The target is endonuclease YncB, a thermonuclease-family protein from Weeksellaceae, possibly just one domain of it: MIKFYSLLLILLSSFCFSQYKVTRVIDGDTIEVLNNKKEKIRIRLAEIDCPEKGQNFSAKATKFTNDAVWNKTVEIEITSVDRYGRSIGKVYYNNKYLSAELVKKGLAIVYRKYSKDMKLIDLENKAKLKKIGIWSDPNFVIPEQFRKLKKKN

We start from this nanobody: EVQLVESGGGLVQAGGSLRLSCAASGRTISTYEMGWFRQAPGKERTFVARILPSGSDIYYADSVKGRFTISRDNAKNTVYLQMNSLKPEDTAIYYCAANNLSSSPIDYDYWGQGTQVTVSS

The two are predicted to dock like this:
Amino acid sequence: MIKFYSLLLILLSSFCFSQYKVTRVIDGDTIEVLNNKKEKIRIRLAEIDCPEKGQNFSAKATKFTNDAVWNKTVEIEITSVDRYGRSIGKVYYNNKYLSAELVKKGLAIVYRKYSKDMKLIDLENKAKLKKIGIWSDPNFVIPEQFRKLKKKN
Amino acid sequence: EVQLVESGGGLVQAGGSLRLSCAASGRTISTYEMGWFRQAPGKERTFVARILPSGSDIYYADSVKGRFTISRDNAKNTVYLQMNSLKPEDTAIYYCAANNLSSSPIDYDYWGQGTQVTVSS
Repeated sequence: MIKFYSLLLILLSSFCFSQYKVTRVIDGDTIEVLNNKKEKIRIRLAEIDCPEKGQNFSAKATKFTNDAVWNKTVEIEITSVDRYGRSIGKVYYNNKYLSAELVKKGLAIVYRKYSKDMKLIDLENKAKLKKIGIWSDPNFVIPEQFRKLKKKN
Repeated sequence: EVQLVESGGGLVQAGGSLRLSCAASGRTISTYEMGWFRQAPGKERTFVARILPSGSDIYYADSVKGRFTISRDNAKNTVYLQMNSLKPEDTAIYYCAANNLSSSPIDYDYWGQGTQVTVSS
């Protein structure tokens, strides 16, 4: 009786998931996917910011995301659209939260303006303490600041 | 290649309604993602609503949910924004934008000149 209800709840949760096929990884925090009508949707990964093109670790972040999700079907919760019209989504693959995996590897920072998730912050702090990825570079400039410096050109 | 022209803006009292139209020419927009953006005086342009080619995956900014409705008529090559329960903070220039989904995921490729919406209290 209880096991049967638990199985039914799992199946109902699966029907609530929005599943998308990843057709292109643009960079570490941006992917292109297809919906069930084969329409392209560009997804910006929620809660994080990966290194920009031209920053150290940018290629590694892109490779990590590519290895994780490219050409796979993933679950995406689209949470909002930002002021630039980008769909913001939480991406899940193999029961993992992609934004969290990038933070864990020191390939993204937590975007504190839009995330108060203590688990993400804890993962970031652990990566900092162990000097993993971005945190191994004492001269690393956070991506938001790097974008401001490029605007001067 | 794609030209977008907005119309239907104007002056309206708070609580009123307006319907904006975005007529596209040069190419059909039937395969384009379409969006509405707005820019209040002295502020950055911000997202209002977007709609995919099939009319699916409609999204609204939180500030307009339940009041604004985006729609499209691919046969007329036109996108609409029905704005109900208008508030003074909706005062802005409204822009239509189009993305052919083959370019950078950050930016819309084509923009209209905008139409002014002024909501008086």

The nanobody sits across the target's strands, meeting E39 to R42 on one side and I78, V81 and the turn around R83 and Y84 on the other. Numbering runs sequentially along each chain, with no antibody scheme. Every structure is predicted, and every verdict on binding is computed from those structures rather than measured.

## Position 53

We begin with P to Y at position 53, in CDR2, where the proline only grazes target E39. Predicted binding goes down, so the starting design remains our incumbent, the best so far. The variant has no reliable pose, perhaps because proline's rigid ring helps shape the loop.

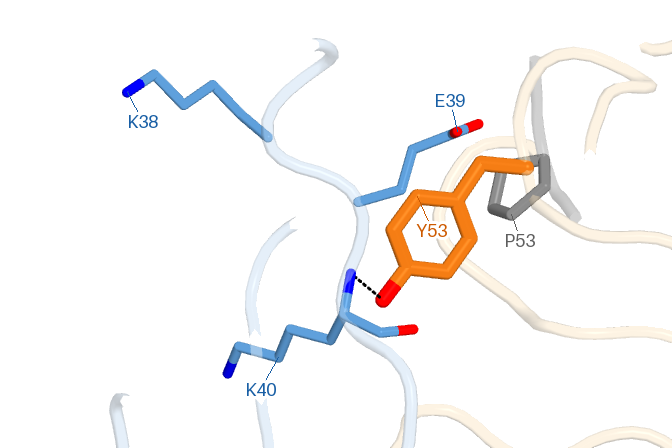
P to Y at position 53 near target K38, E39 and K40, with the old side chain gray, the new one orange and target residues blue. Throughout, dashed lines are the polar contacts of just the one model drawn; the text counts only contacts that most of the models share.

## Position 59

Next is Y to F at position 59, a CDR2 residue resting on target I78, S80 and V81. Introducing it raises predicted binding sharply, giving a new incumbent. F59 lies against I41, I78 and V81, and hydrogen bonds appear elsewhere, to target K40, R42 and G85. This greasy patch probably suits a ring with no hydroxyl to bury.

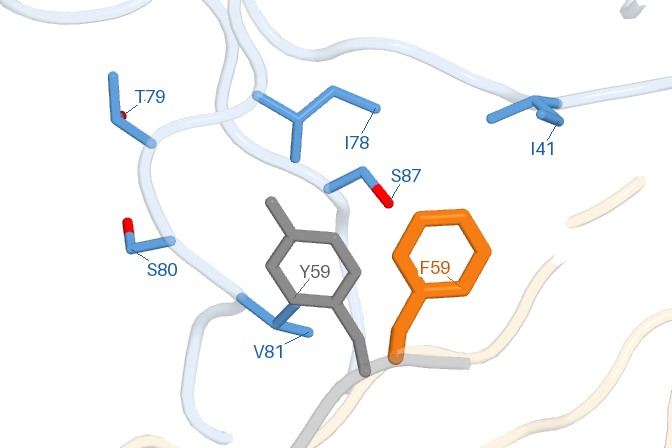
Y to F at position 59, with target I41, I78, S80 and V81.

## Positions 50 and 104

Now take R to K at position 50, in CDR2, with S to D at position 104, in CDR3. The arginine hydrogen-bonds to target S87 and the G85 backbone, the serine to R42. This design gains predicted affinity and takes over. K50 keeps both bonds and adds packing on V81, while D104 just brushes R24 and R42. A slimmer cation may fit better, and an acid may suit those arginines, but we cannot divide the credit.

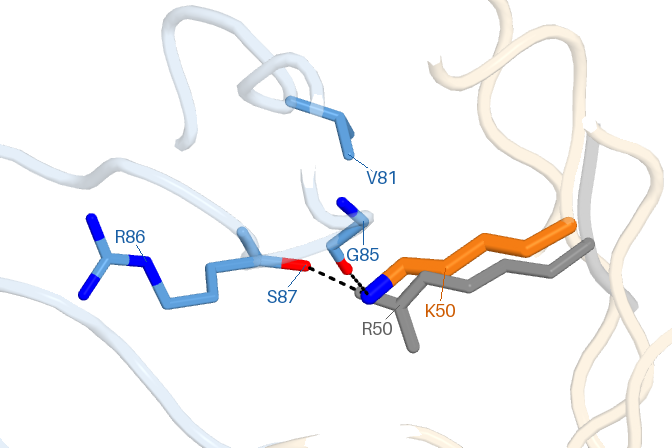
R to K at position 50, with target V81, G85, R86 and S87.

## Position 52

Consider L to K at position 52, where the CDR2 leucine leans on target E39 and I41. Predicted binding falls steeply, and the incumbent stays. The lysine still touches I41 and hydrogen-bonds to the K40 backbone, but that presumably cannot repay placing a charge against a hydrophobic surface.

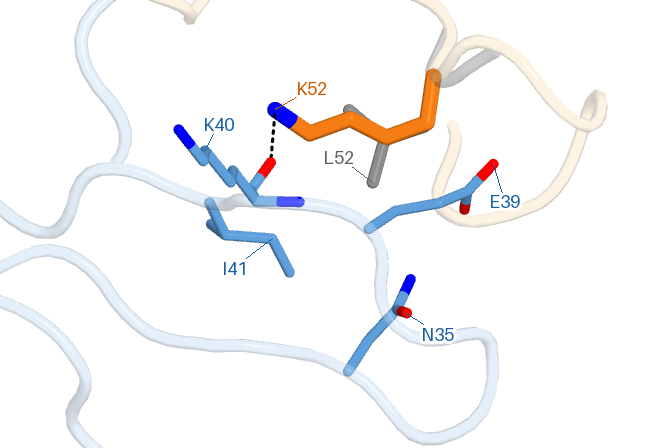
L to K at position 52, with target N35, E39, K40 and I41.

## Positions 52 and 53

Here we pair L to Y at position 52 with P to R at position 53. The leucine contacts target E39 and I41; the proline skims E39. Introducing the pair lowers predicted binding greatly, so neither is kept. There is no trustworthy pose to interpret. Losing the proline is again a suspect, though the tyrosine may contribute.

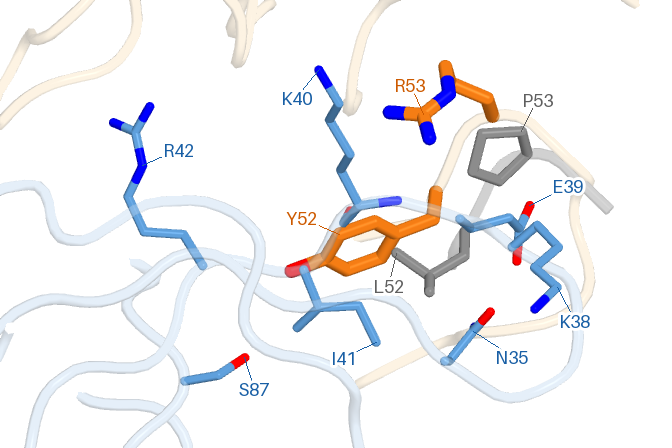
L to Y at position 52 and P to R at position 53, near target E39, K40 and I41.

## Positions 33 and 101

This design has E to T at position 33, in CDR1, and L to Y at position 101, in CDR3. The glutamate has no steady partner, and the leucine lies on target K40. The result is a predicted affinity gain, and both carry forward. T33 hardly reaches K40, whereas Y101 spans K40, I41 and R42, with a backbone hydrogen bond to R42. Broader coverage of the strand is a plausible reason, though neither substitution is tested alone.

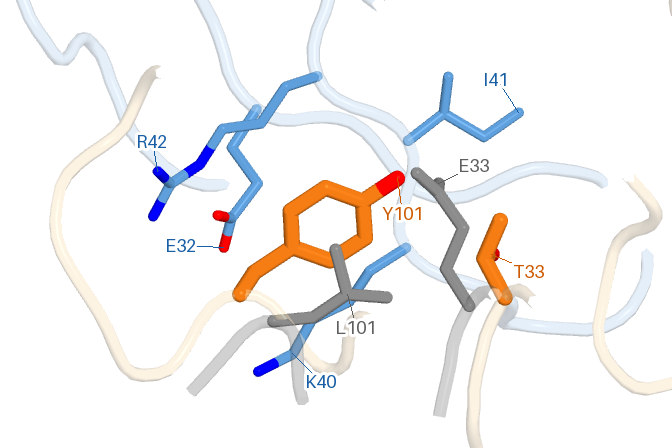
L to Y at position 101 and E to T at position 33, with target E32, K40, I41 and R42.

## Positions 101 and 104

Next come Y to V at position 101 and D to F at position 104. The tyrosine covers target K40 to R42, and the aspartate grazes R42. Predicted binding drops a long way, and we keep the incumbent. V101 reaches only K40, F104 makes a backbone hydrogen bond to R42, and the binder's I106 leaves target Y84. Lost coverage, lost negative charge or both could be responsible.

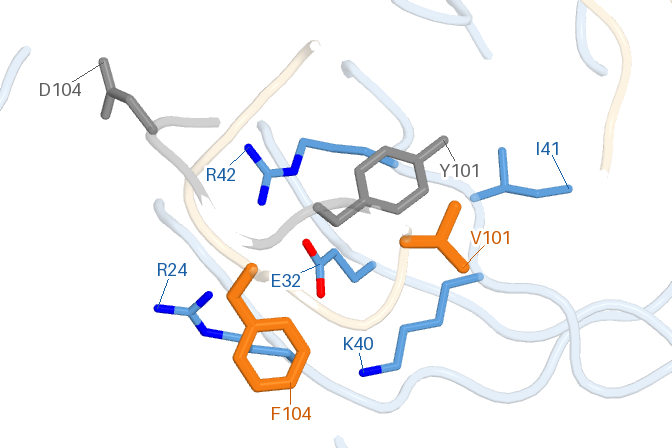
Y to V at position 101 and D to F at position 104, with target R24, K40, I41 and R42.

## Positions 52 and 108

Now we make L to W at position 52 and Y to W at position 108. The leucine sits on target E39 and I41, while the CDR3 tyrosine lightly touches Y84 and G85. Introducing both raises predicted binding, and this becomes the incumbent. W52 spreads over Y20, I41 and I78, and W108 hydrogen-bonds to the Y84 backbone. One indole seems to supply hydrophobic area and the other a well-placed donor; either could drive the gain.

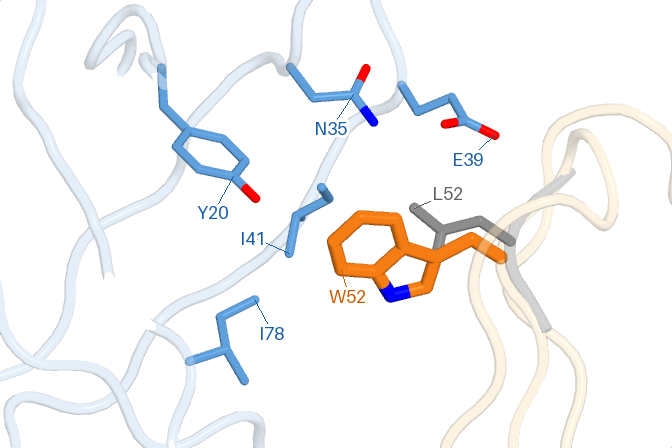
L to W at position 52, with target Y20, E39, I41 and I78.

## Position 106

Take I to M at position 106, a CDR3 residue nestled against target Y84 and R86. Predicted affinity is about level, so isoleucine stays. Methionine meets the same two residues, suggesting that either nonpolar shape will serve.

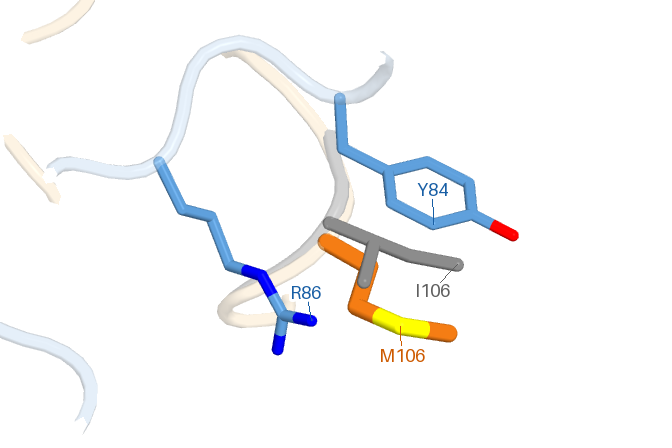
I to M at position 106, with target Y84 and R86.

## Position 103

Next is S to T at position 103, where the CDR3 serine scarcely meets target R42. Predicted binding stays put, as does the incumbent. T103 makes a backbone hydrogen bond to R42, but the added methyl apparently has little to offer.

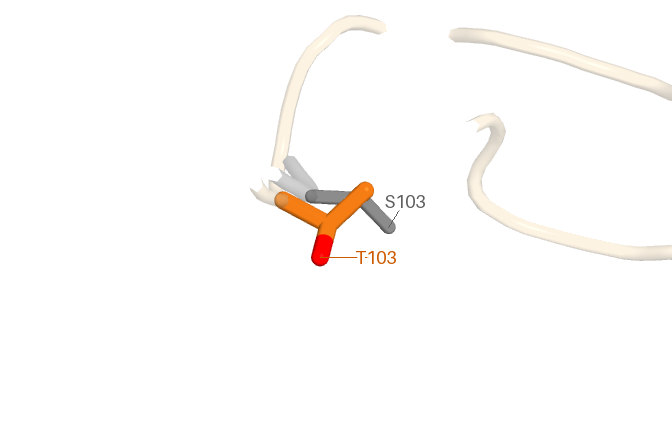
S to T at position 103, with no target residue close enough to draw.

## Position 101

Consider Y to F at position 101, whose ring lies along target K40, I41 and R42. Introducing it leaves predicted binding essentially intact, and we retain tyrosine. Phenylalanine preserves the packing and the backbone hydrogen bond, so the hydroxyl looks dispensable.

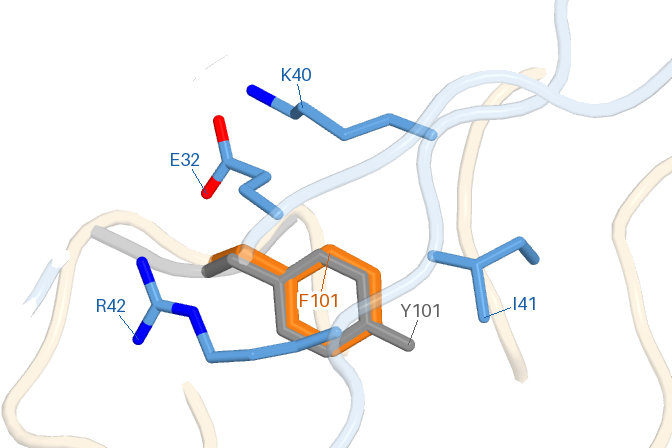
Y to F at position 101, with target E32, K40, I41 and R42.

## Positions 101 and 108

Now combine Y to F at position 101 with W to Y at position 108. The tyrosine covers target K40 to R42, and the tryptophan bonds to the Y84 backbone. This design suffers a large predicted affinity loss and is set aside. Y108 rests on G85 without that bond, the binder's N100 and F101 lose their backbone hydrogen bonds, and I106 leaves Y84 and R86. Since F101 alone changes little, the likely cause is losing W108, which may anchor CDR3.

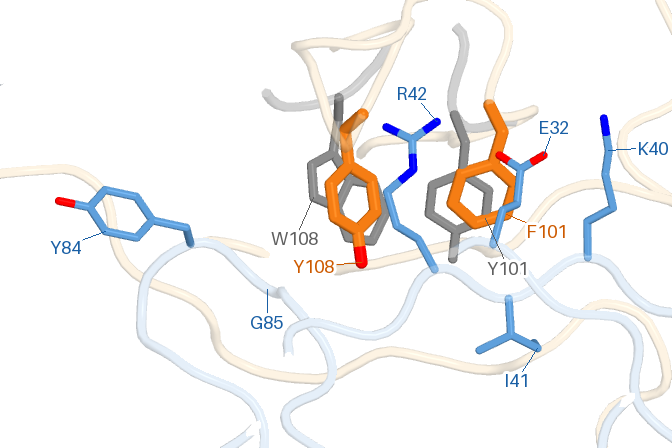
Y to F at position 101 and W to Y at position 108, with target K40, I41, R42, Y84 and G85.

## Position 54

Here is S to H at position 54, in CDR2, where serine bonds to target E39 through both side chain and backbone. Predicted binding holds about steady, and the incumbent stands. Histidine keeps the backbone bond and lies against K37 and E39, while the binder's D57 pairs with K37. The side-chain bond appears replaceable.

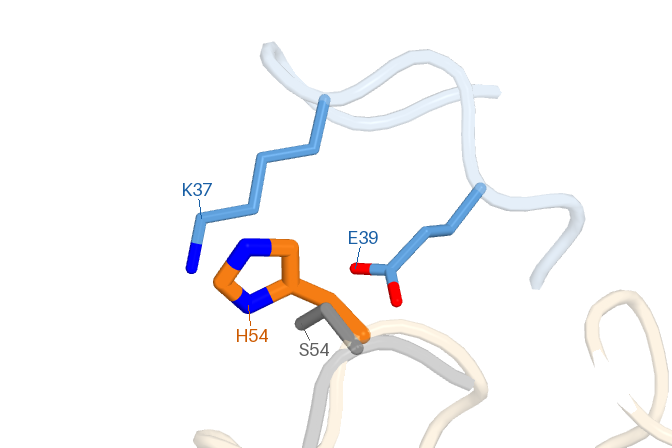
S to H at position 54, with target K37 and E39.

## Position 105

Next, P to S at position 105, a CDR3 proline in glancing contact with target R42 and R86. Introducing serine raises predicted binding, and we adopt it. Its own slight contact with R42 explains little. Elsewhere, though, D104 forms a salt bridge with target R24, and framework F37 and T46 settle onto G85 and R83. A more flexible loop may let the nanobody seat better.

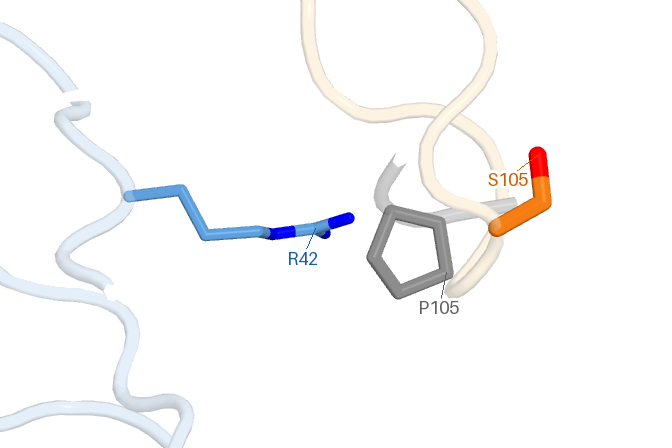
P to S at position 105, with target R42.

## Positions 54 and 56

Take S to A at position 54 and S to A at position 56, whose CDR2 serines hydrogen-bond to target E39 and K37 respectively. Predicted affinity is about even, so the serines remain. A54 keeps the backbone bond to E39, and A56 just skims K37. The two hydroxyls probably add little, perhaps because water serves these charged partners equally well.

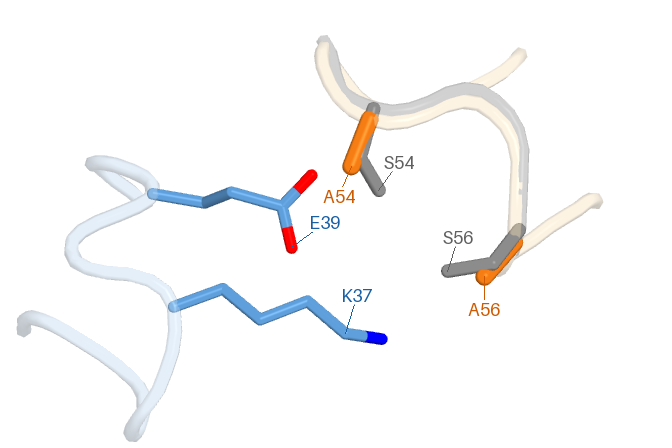
S to A at positions 54 and 56, with target K37 and E39.

## What this target wants

The best design overall carries T33, K50, W52, F59, Y101, D104, S105 and W108, and is predicted to bind far better than the start, with a confidently modelled interface: EVQLVESGGGLVQAGGSLRLSCAASGRTISTYTMGWFRQAPGKERTFVAKIWPSGSDIFYADSVKGRFTISRDNAKNTVYLQMNSLKPEDTAIYYCAANNYSSDSIDWDYWGQGTQVTVSS

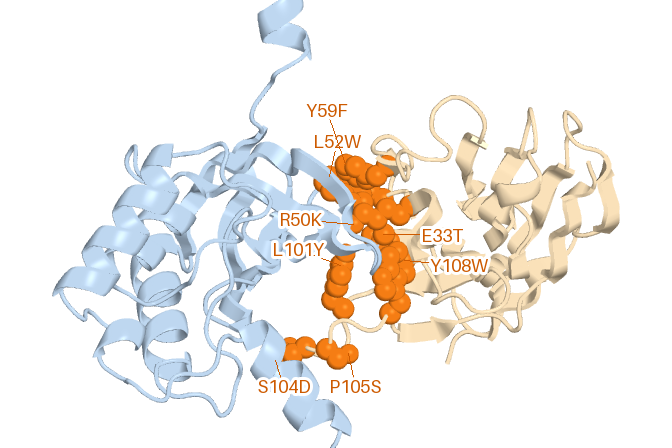
The whole final complex, with the target pale blue, the binder pale orange and side chains that differ from the start as orange spheres.

The predictions favor hydrophobic rings at binder positions 52 and 59, covering target Y20, I41, I78 and V81. They favor an aromatic at 101 along K40 to R42, and tryptophan at 108 bonding to the Y84 backbone. K50 reaching G85 and S87, and D104 facing R24, fit well, though they arrive together; serine is preferred to proline at 105. The unchanged framework holds the target's turn, with F37 on Y84 and G85, and E44, T46 and F47 on R83.

Positions 54, 56, 103 and 106 tolerate the substitutions tried. The predictions argue against lysine at 52 and tyrosine at 59 or 108, and, less cleanly, against replacing P53 or pairing a small residue at 101 with a bulky nonpolar one at 104.